The starting design is a nanobody of 121 residues, directed at an ArsR/SmtB family transcription factor from Rhizobium.

Target sequence: MDDLGRTSIQNAREITHLLKMIAHPTRVLILLLLVDEAKTVSDIQQSVGVPQAMVSQHLAQLRTANVLARRKVGRSAYYEVADPRIKPLLRLLQFPSSKRDA

Starting nanobody: EVQLVESGGGLVQAGGSLRLSCAASGRTDGILSMGWFRQAPGKERTFVARIITWVGEIYYADSVKGRFTISRDNAKNTVYLQMNSLKPEDTAIYYCAALTLGPGLTTKMYWGQGTQVTVSS

Folding the sequences together gives this model.
Amino acid sequence: MDDLGRTSIQNAREITHLLKMIAHPTRVLILLLLVDEAKTVSDIQQSVGVPQAMVSQHLAQLRTANVLARRKVGRSAYYEVADPRIKPLLRLLQFPSSKRDA
Amino acid sequence: EVQLVESGGGLVQAGGSLRLSCAASGRTDGILSMGWFRQAPGKERTFVARIITWVGEIYYADSVKGRFTISRDNAKNTVYLQMNSLKPEDTAIYYCAALTLGPGLTTKMYWGQGTQVTVSS
């Protein structure tokens, strides 16, 4: 069994990796779009409004890191948030633009 | 409830310039990004340029890099598209778009009505 110090270091590495994976403006936009609903690459691209190759690269990297999952429904590919920490994290940080005046 | 109004379209000869404007009104404090898309006759709407408002990061489609410049006036919630060295293939209806974030992390995309740009050879 790993001692308590090694377990704590592994947890810190995993947290650091997650934060590094999502610390990009385009990736934050993608995560916000997907927090409540799975979407196709086309829907994501249209909403984020960046070059298609860039969207695909971000999605692939987030999928490889298990932040997002990709599932196929018929001929369409949908992306969704797979890491259960993402939604609570975004809500906790209260992303500055999420404040709404009544 | 964000409203987007484009202006500045028109007819111009190849090699010429136009400057498009897009004014946002309504509940603009939640705007995450603003940008431009275009739709040529018989084709799908495609990305042109975008600015992410809180960081000022700008992205362009490869077909317009070096010729088009997007900019933003934060005080007026207005974005501009300076289009230089225009080509006939730039002929399209240009749409302003804004991505917003609302309560509960709800996102929504708003579109303007479009402004026609026609580039003659």

Residues are numbered sequentially along each chain, not by an antibody scheme. All structures and binding effects here are model predictions, and experiments might show something different.

The nanobody's CDR2 residues I52, W54, V55 and E57 gather around target P25, while L32 of CDR1 meets target L29. CDR3 lies across a largely hydrophobic helical surface that includes target L32, L33, V35 and L90. Binder F47, R50 and Y59 cover the target loop from V48 to P51, and binder M109 and W111 meet target S47 and Q46 just before that loop. Each trial makes one or two replacements in the parent, meaning the best design up to that point.

## Trial 1: S33Q

S33Q, in CDR1, brings a predicted gain. The serine has no steady partner, whereas the longer glutamine rests against target V48 and hydrogen-bonds to the backbone of target S47 and V48. Its amide probably helps by reaching backbone groups left available where a helix gives way to a loop. Binder F47, R50 and E57 each give up some packing, but Q33 is carried forward.

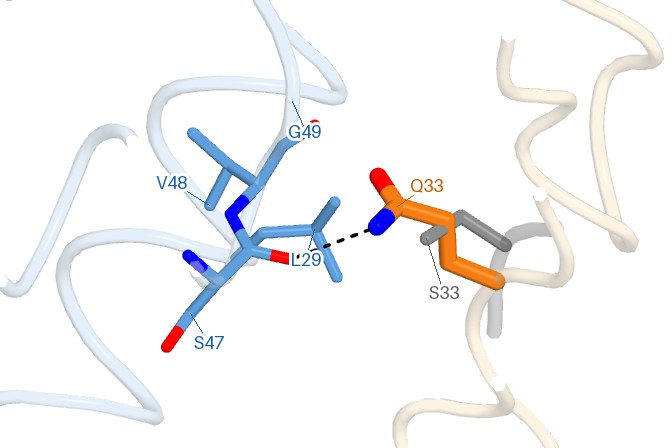
S33Q beside target L29, S47, V48 and G49, with the old side chain gray, the new one orange and target residues blue. Dashes in these pictures mark polar contacts in a single prediction; the text goes by what most predictions agree on, which may be fewer bonds.

## Trial 2: L99Y and M109Q

With L99Y and M109Q, both in CDR3, the modelled interaction gets stronger. Binder L99 only leans on target L33; the tyrosine lies against target L29 and S47 and hydrogen-bonds to the backbone of L29 and L33. Binder Q109 keeps the methionine's contact with target S47 and adds a bond to the backbone of target Q46.

Nearby, framework R45 gains a backbone hydrogen bond to target Q46, while binder R50 loses its bond to target V48. Both replacements add polar anchoring without abandoning packing, so either could explain the gain. Both are kept.

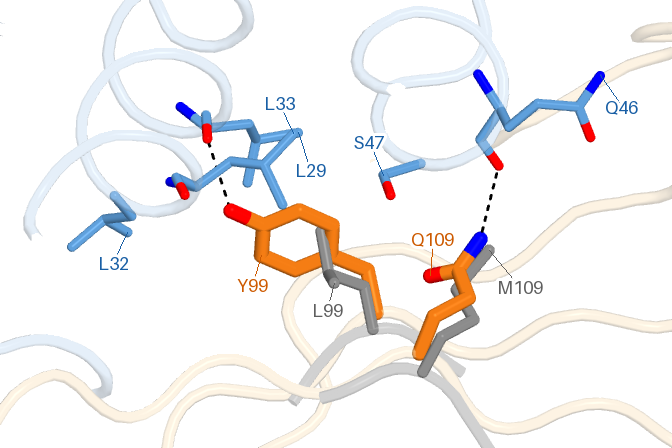
L99Y and M109Q with target L29, L32, L33, Q46 and S47.

## Trial 3: Y99H

Y99H, alone in CDR3, causes a large predicted loss. The variant cannot be placed on the target reliably, so its contacts are unknown. Histidine is aromatic and can form hydrogen bonds, but it is shorter and more polar than tyrosine. It probably cannot both cover target L29 and reach the backbone of L29 and L33. Y99 stays.

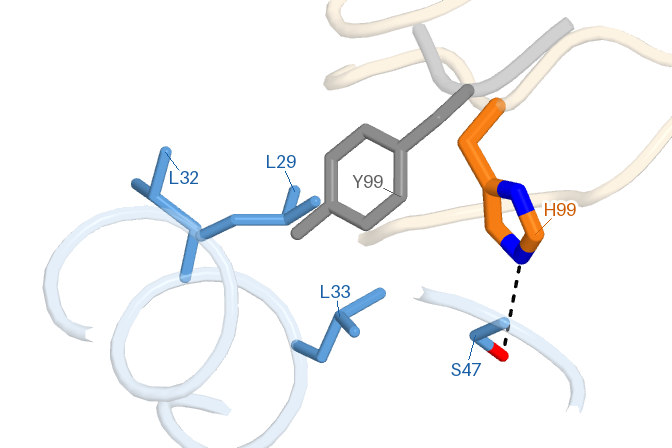
Y99H with target L29, L32, L33 and S47.

## Trial 4: R50A and Y59N

The CDR2 replacements R50A and Y59N make the modelled interaction much stronger. In the parent, binder R50 hydrogen-bonds to target T26 and the backbone of G49, and binder Y59 covers target V50, P51 and M54. Afterwards, the alanine touches only target G49 and the asparagine only target V50, while binder W54 picks up target V28.

The gain comes despite lost contacts. Two bulky side chains may have been crowding the target loop, or the arginine's charge may have been costly to bury. Neither replacement can be credited separately, and both pass into the new parent.

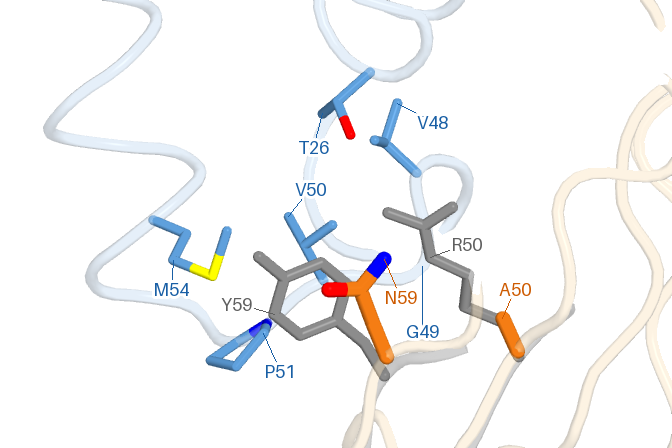
R50A and Y59N with target T26, V48, G49, V50, P51 and M54.

## Trial 5: E57D and T100V

Pairing E57D in CDR2 with T100V in CDR3 leaves the modelled interaction about the same. Binder E57 only grazes target H24, P25 and T26, and the shorter aspartate still brushes P25. Binder position 100 has no steady partner as threonine or valine. Binder L105 loses target Q94 without apparent cost. The parent stands.

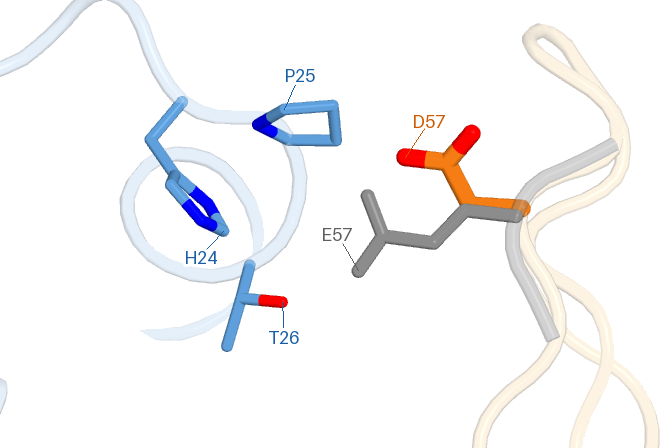
E57D near target H24, P25 and T26.

## Trial 6: Q33W and Q109M

A large predicted loss follows Q33W in CDR1 and Q109M in CDR3. The tryptophan spreads across target L29, S47, V48 and G49, keeping the glutamine's bond to the S47 backbone but not its bond to G49. The methionine still touches target S47 but cannot bond to Q46.

Binder R45 also loses its bond to target Q46, and binder Y99 loses both its bond to target L29 and its contact with S47. Added hydrophobic bulk seems a poor exchange for this network, though the blame cannot be divided. Both glutamines remain.

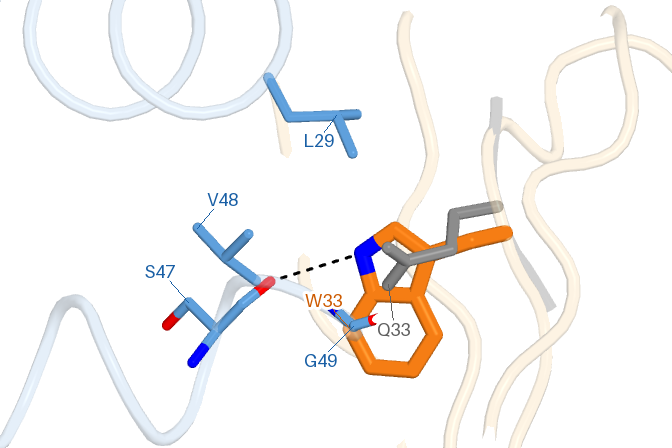
Q33W with target L29, S47, V48 and G49.

## Trial 7: N59L and Q109G

The modelled interaction gets much weaker with N59L in CDR2 and Q109G in CDR3. No dependable binding arrangement emerges. Glycine removes the side chain that meets target Q46 and S47, a plausible cause. Leucine might seem suited to target V50, but this pairing cannot show whether it is. Neither is kept.

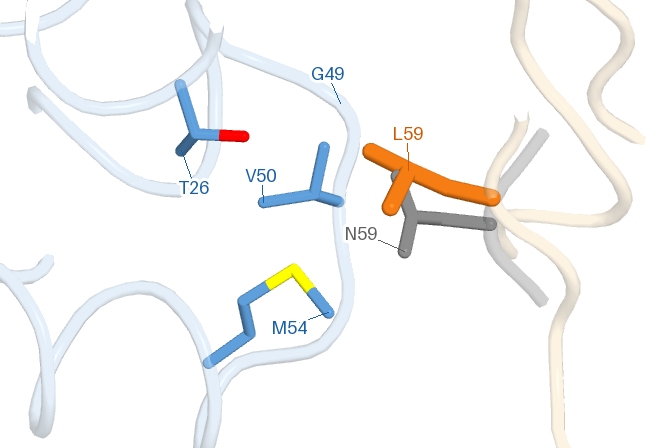
N59L with target T26, G49, V50 and M54.

## Trial 8: G102V and P103G

G102V and P103G, neighbours in CDR3, produce no appreciable predicted change. The glycine's backbone bond to target Q94 disappears, as does the proline's light touch there, and neither new residue finds a steady partner. Binder L101 loses target L32, while binder Q109 gains a bond to the target S47 backbone. This part of the loop appears adaptable, and the parent is retained.

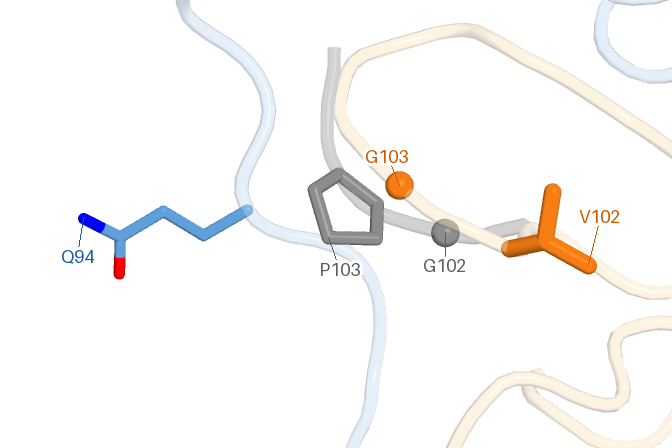
G102V and P103G near target Q94.

## Trial 9: A50D and Y99V

Combining A50D in CDR2 with Y99V in CDR3 gives a large predicted loss. The complex is too uncertain for contacts to be read. Valine lacks the tyrosine's reach and hydroxyl, so it probably cannot anchor at target L29 and L33. Aspartate would also put a charge where alanine sits against target G49. Either could be responsible, and both are dropped.

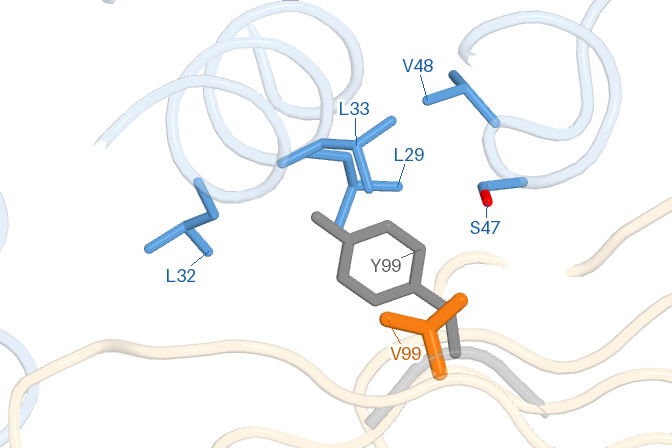
Y99V, laid onto the parent's pose, with target L29, L32, L33, S47 and V48.

## Trial 10: W54F and T100V

With W54F in CDR2 and T100V in CDR3, the modelled interaction holds roughly steady. Phenylalanine keeps the tryptophan's contact with target P25 and trades target V28 for L29, so a smaller aromatic ring seems adequate on this hydrophobic patch. Binder position 100 again has no lasting contact. The parent is unchanged.

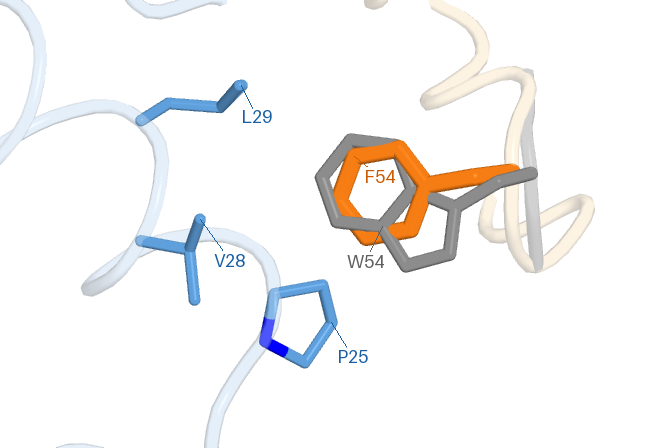
W54F with target P25, V28 and L29.

## Trial 11: E57D and G102V

E57D in CDR2 and G102V in CDR3 yield neither a clear predicted gain nor a loss. The aspartate again just skims target P25. This time binder V102 keeps the backbone bond to target Q94, so that bond does not require glycine. Binder T107 adds a contact with target L33, but the variant is not adopted.

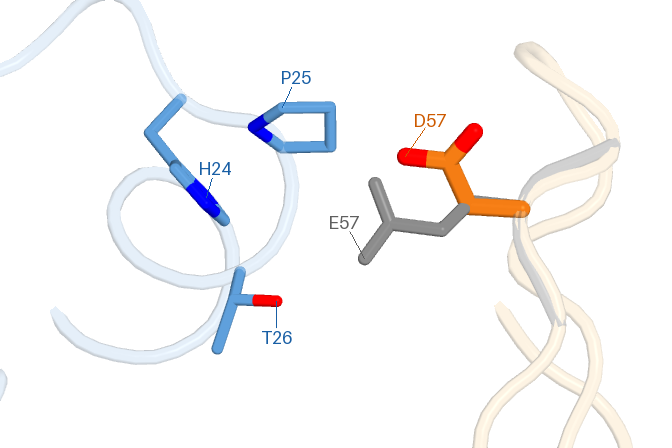
E57D alongside target H24, P25 and T26.

## Trial 12: I52V and G102L

The modelled interaction is essentially unchanged by I52V in CDR2 and G102L in CDR3. The shorter valine holds target P25 but no longer reaches L29. The leucine only brushes target Q94, without the glycine's backbone bond. Binder Q109 gains a bond to the target S47 backbone, which may offset these losses. The parent stays.

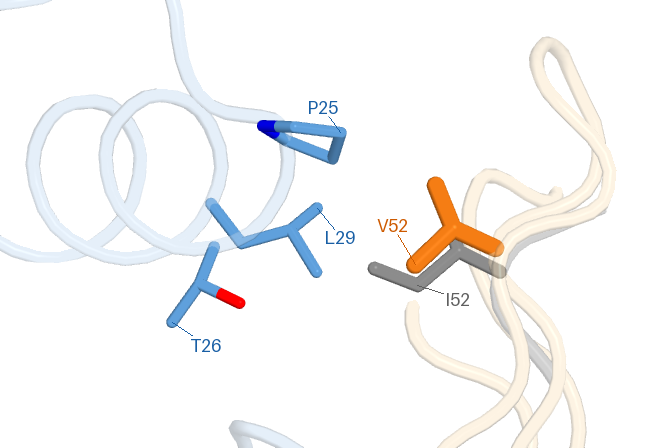
I52V with target P25, T26 and L29.

## Trial 13: N59D and G104A

N59D in CDR2 and G104A in CDR3 lead to a large predicted loss. No trustworthy placement is found for the variant. Aspartate is close to asparagine in shape but would bring a charge next to hydrophobic target V50. Binder G104 only grazes target D36 and Q94, yet glycine may permit a loop shape that alanine resists. The effects cannot be separated, and neither replacement is kept.

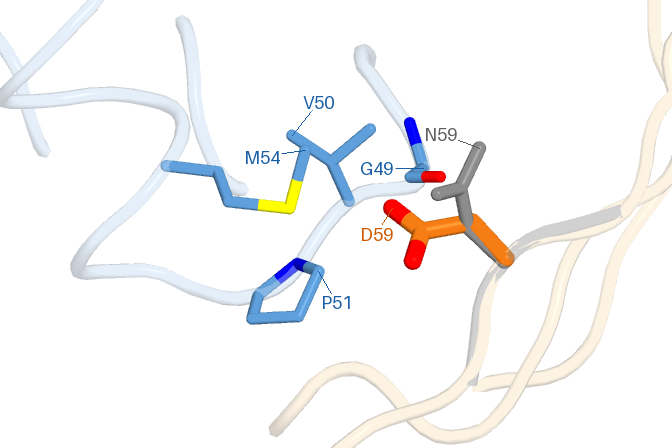
N59D, laid onto the parent's pose, with target G49, V50, P51 and M54.

## Trial 14: W54F and G56D

W54F and G56D, both in CDR2, make little predicted difference. The phenylalanine retains target P25 and gives up V28, this time without gaining L29. Binder position 56 has no steady partner before or after, which probably explains why a charge is tolerated there. The parent remains in place.

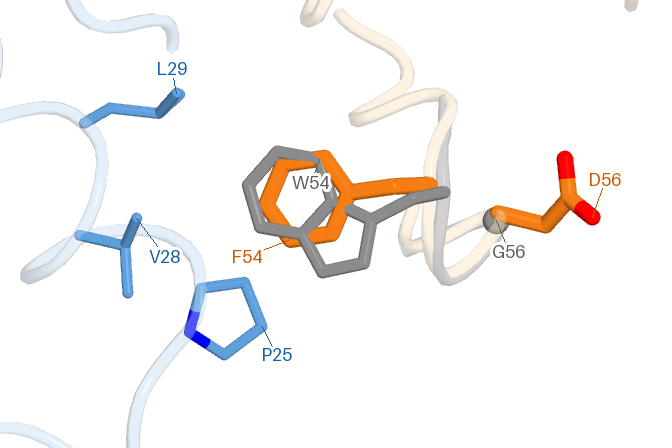
W54F and G56D near target P25, V28 and L29.

## Trial 15: E57N and G102R

After E57N in CDR2 and G102R in CDR3, the modelled interaction is about as strong as before. The asparagine only grazes target P25, suggesting that the glutamate's charge matters little. The arginine finds no steady partner, and the backbone bond to target Q94 goes. Among other shifts, binder W54 leaves target P25, and both it and binder L101 meet target F95. Neither replacement is taken up.

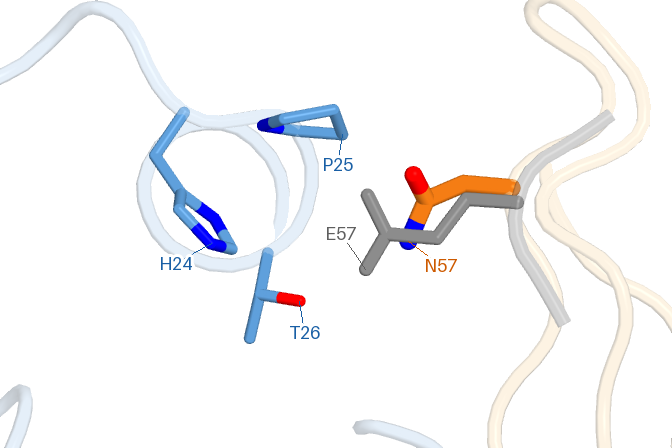
E57N near target H24, P25 and T26.

## Trial 16: Y99L and Q109E

Y99L and Q109E, both in CDR3, weaken the modelled interaction. Back to leucine, binder position 99 touches only target L33 and loses both bonds to the target backbone. The glutamate rests on target S47 and hydrogen-bonds to it, but loses the bond to Q46. That fits the chemistry, since a carboxylate cannot donate to a backbone carbonyl as an amide can. Either change may contribute, and Y99 and Q109 stay.

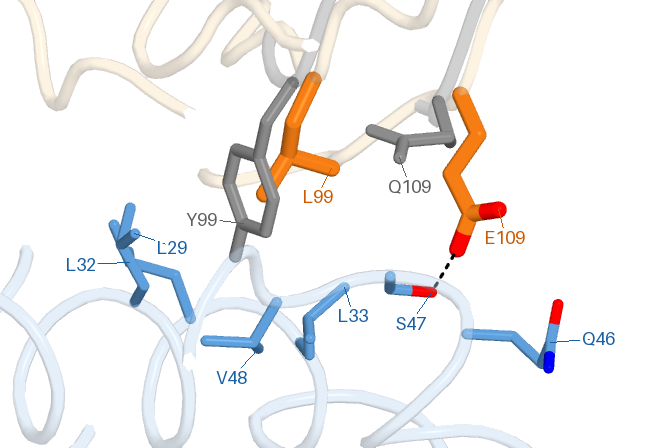
Y99L and Q109E with target L29, L32, L33, Q46, S47 and V48.

## Trial 17: G104A and T107D

The CDR3 pair G104A and T107D results in a large predicted loss. The alanine, like the glycine, only skims target Q94. Binder T107 sits against target L32, whereas the aspartate makes just glancing contact with target L32 and L33. Binder Y99 also loses its bond to target L29 and its contact with S47. A charge beside these leucines is a plausible cause, but G104A appears in both this loss and trial 13, so it is suspect too. Neither is kept.

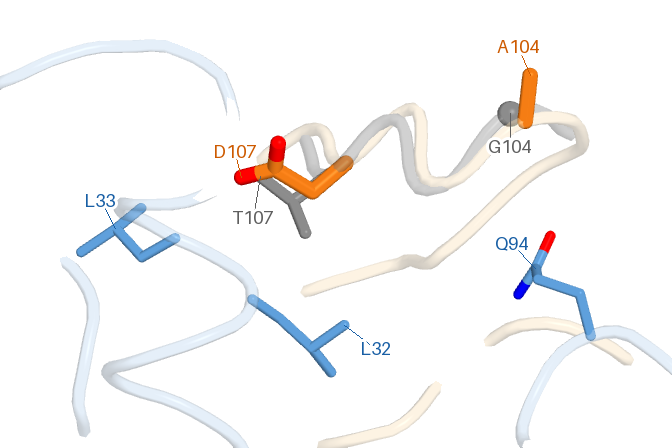
G104A and T107D with target L32, L33 and Q94.

## The resulting design

The best design is the one from trial 4, carrying S33Q, R50A, Y59N, L99Y and M109Q. It shows a large predicted gain over the start, and its interface is modelled with confidence.

Final nanobody: EVQLVESGGGLVQAGGSLRLSCAASGRTDGILQMGWFRQAPGKERTFVAAIITWVGEINYADSVKGRFTISRDNAKNTVYLQMNSLKPEDTAIYYCAAYTLGPGLTTKQYWGQGTQVTVSS

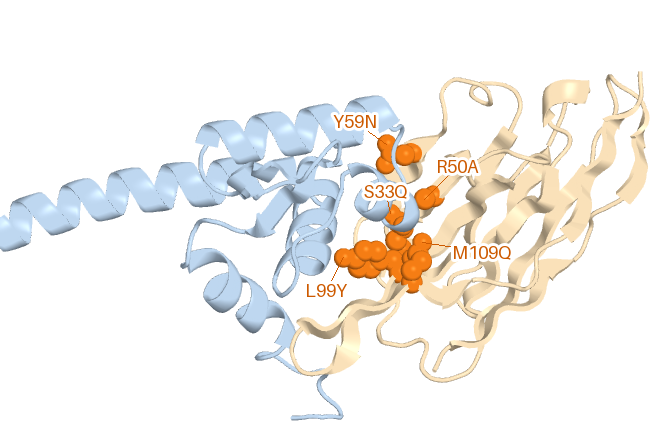
The whole final complex, with the target pale blue, the binder pale orange and side chains that differ from the start as orange spheres.

## What this target wants

The predictions favor side chains that pack while hydrogen-bonding to the target's backbone. Binder Q33 does this around target L29, S47 and G49, binder Y99 at target L29 and L33, and binder Q109 at target Q46 and S47. Support is most direct for Q33 and Y99, the positions changed alone. Every variant that replaces one of these three residues fares worse.

Against target G49 and V50, the predictions favor the compact, uncharged binder pair A50 and N59. Hydrophobic cover surrounds this centre: binder F47 on the target loop, I52, W54 and V55 around target P25, and L101 and L105 on the helical surface. Binder positions 52 and 54 accept somewhat smaller hydrophobic residues, while 56, 57, 100, 102 and 103 tolerate the replacements tried without offering a gain.

The predictions argue against shortening binder Y99 or exchanging the glutamine amides for hydrophobic bulk. They also suggest avoiding acidic residues at binder positions 50, 59, 107 and 109, and keeping G104, though these cautions rest on paired replacements. Additional contacts alone do not make a design better here; what seems to count is an uncrowded fit with neutral polar groups that reach the target's backbone.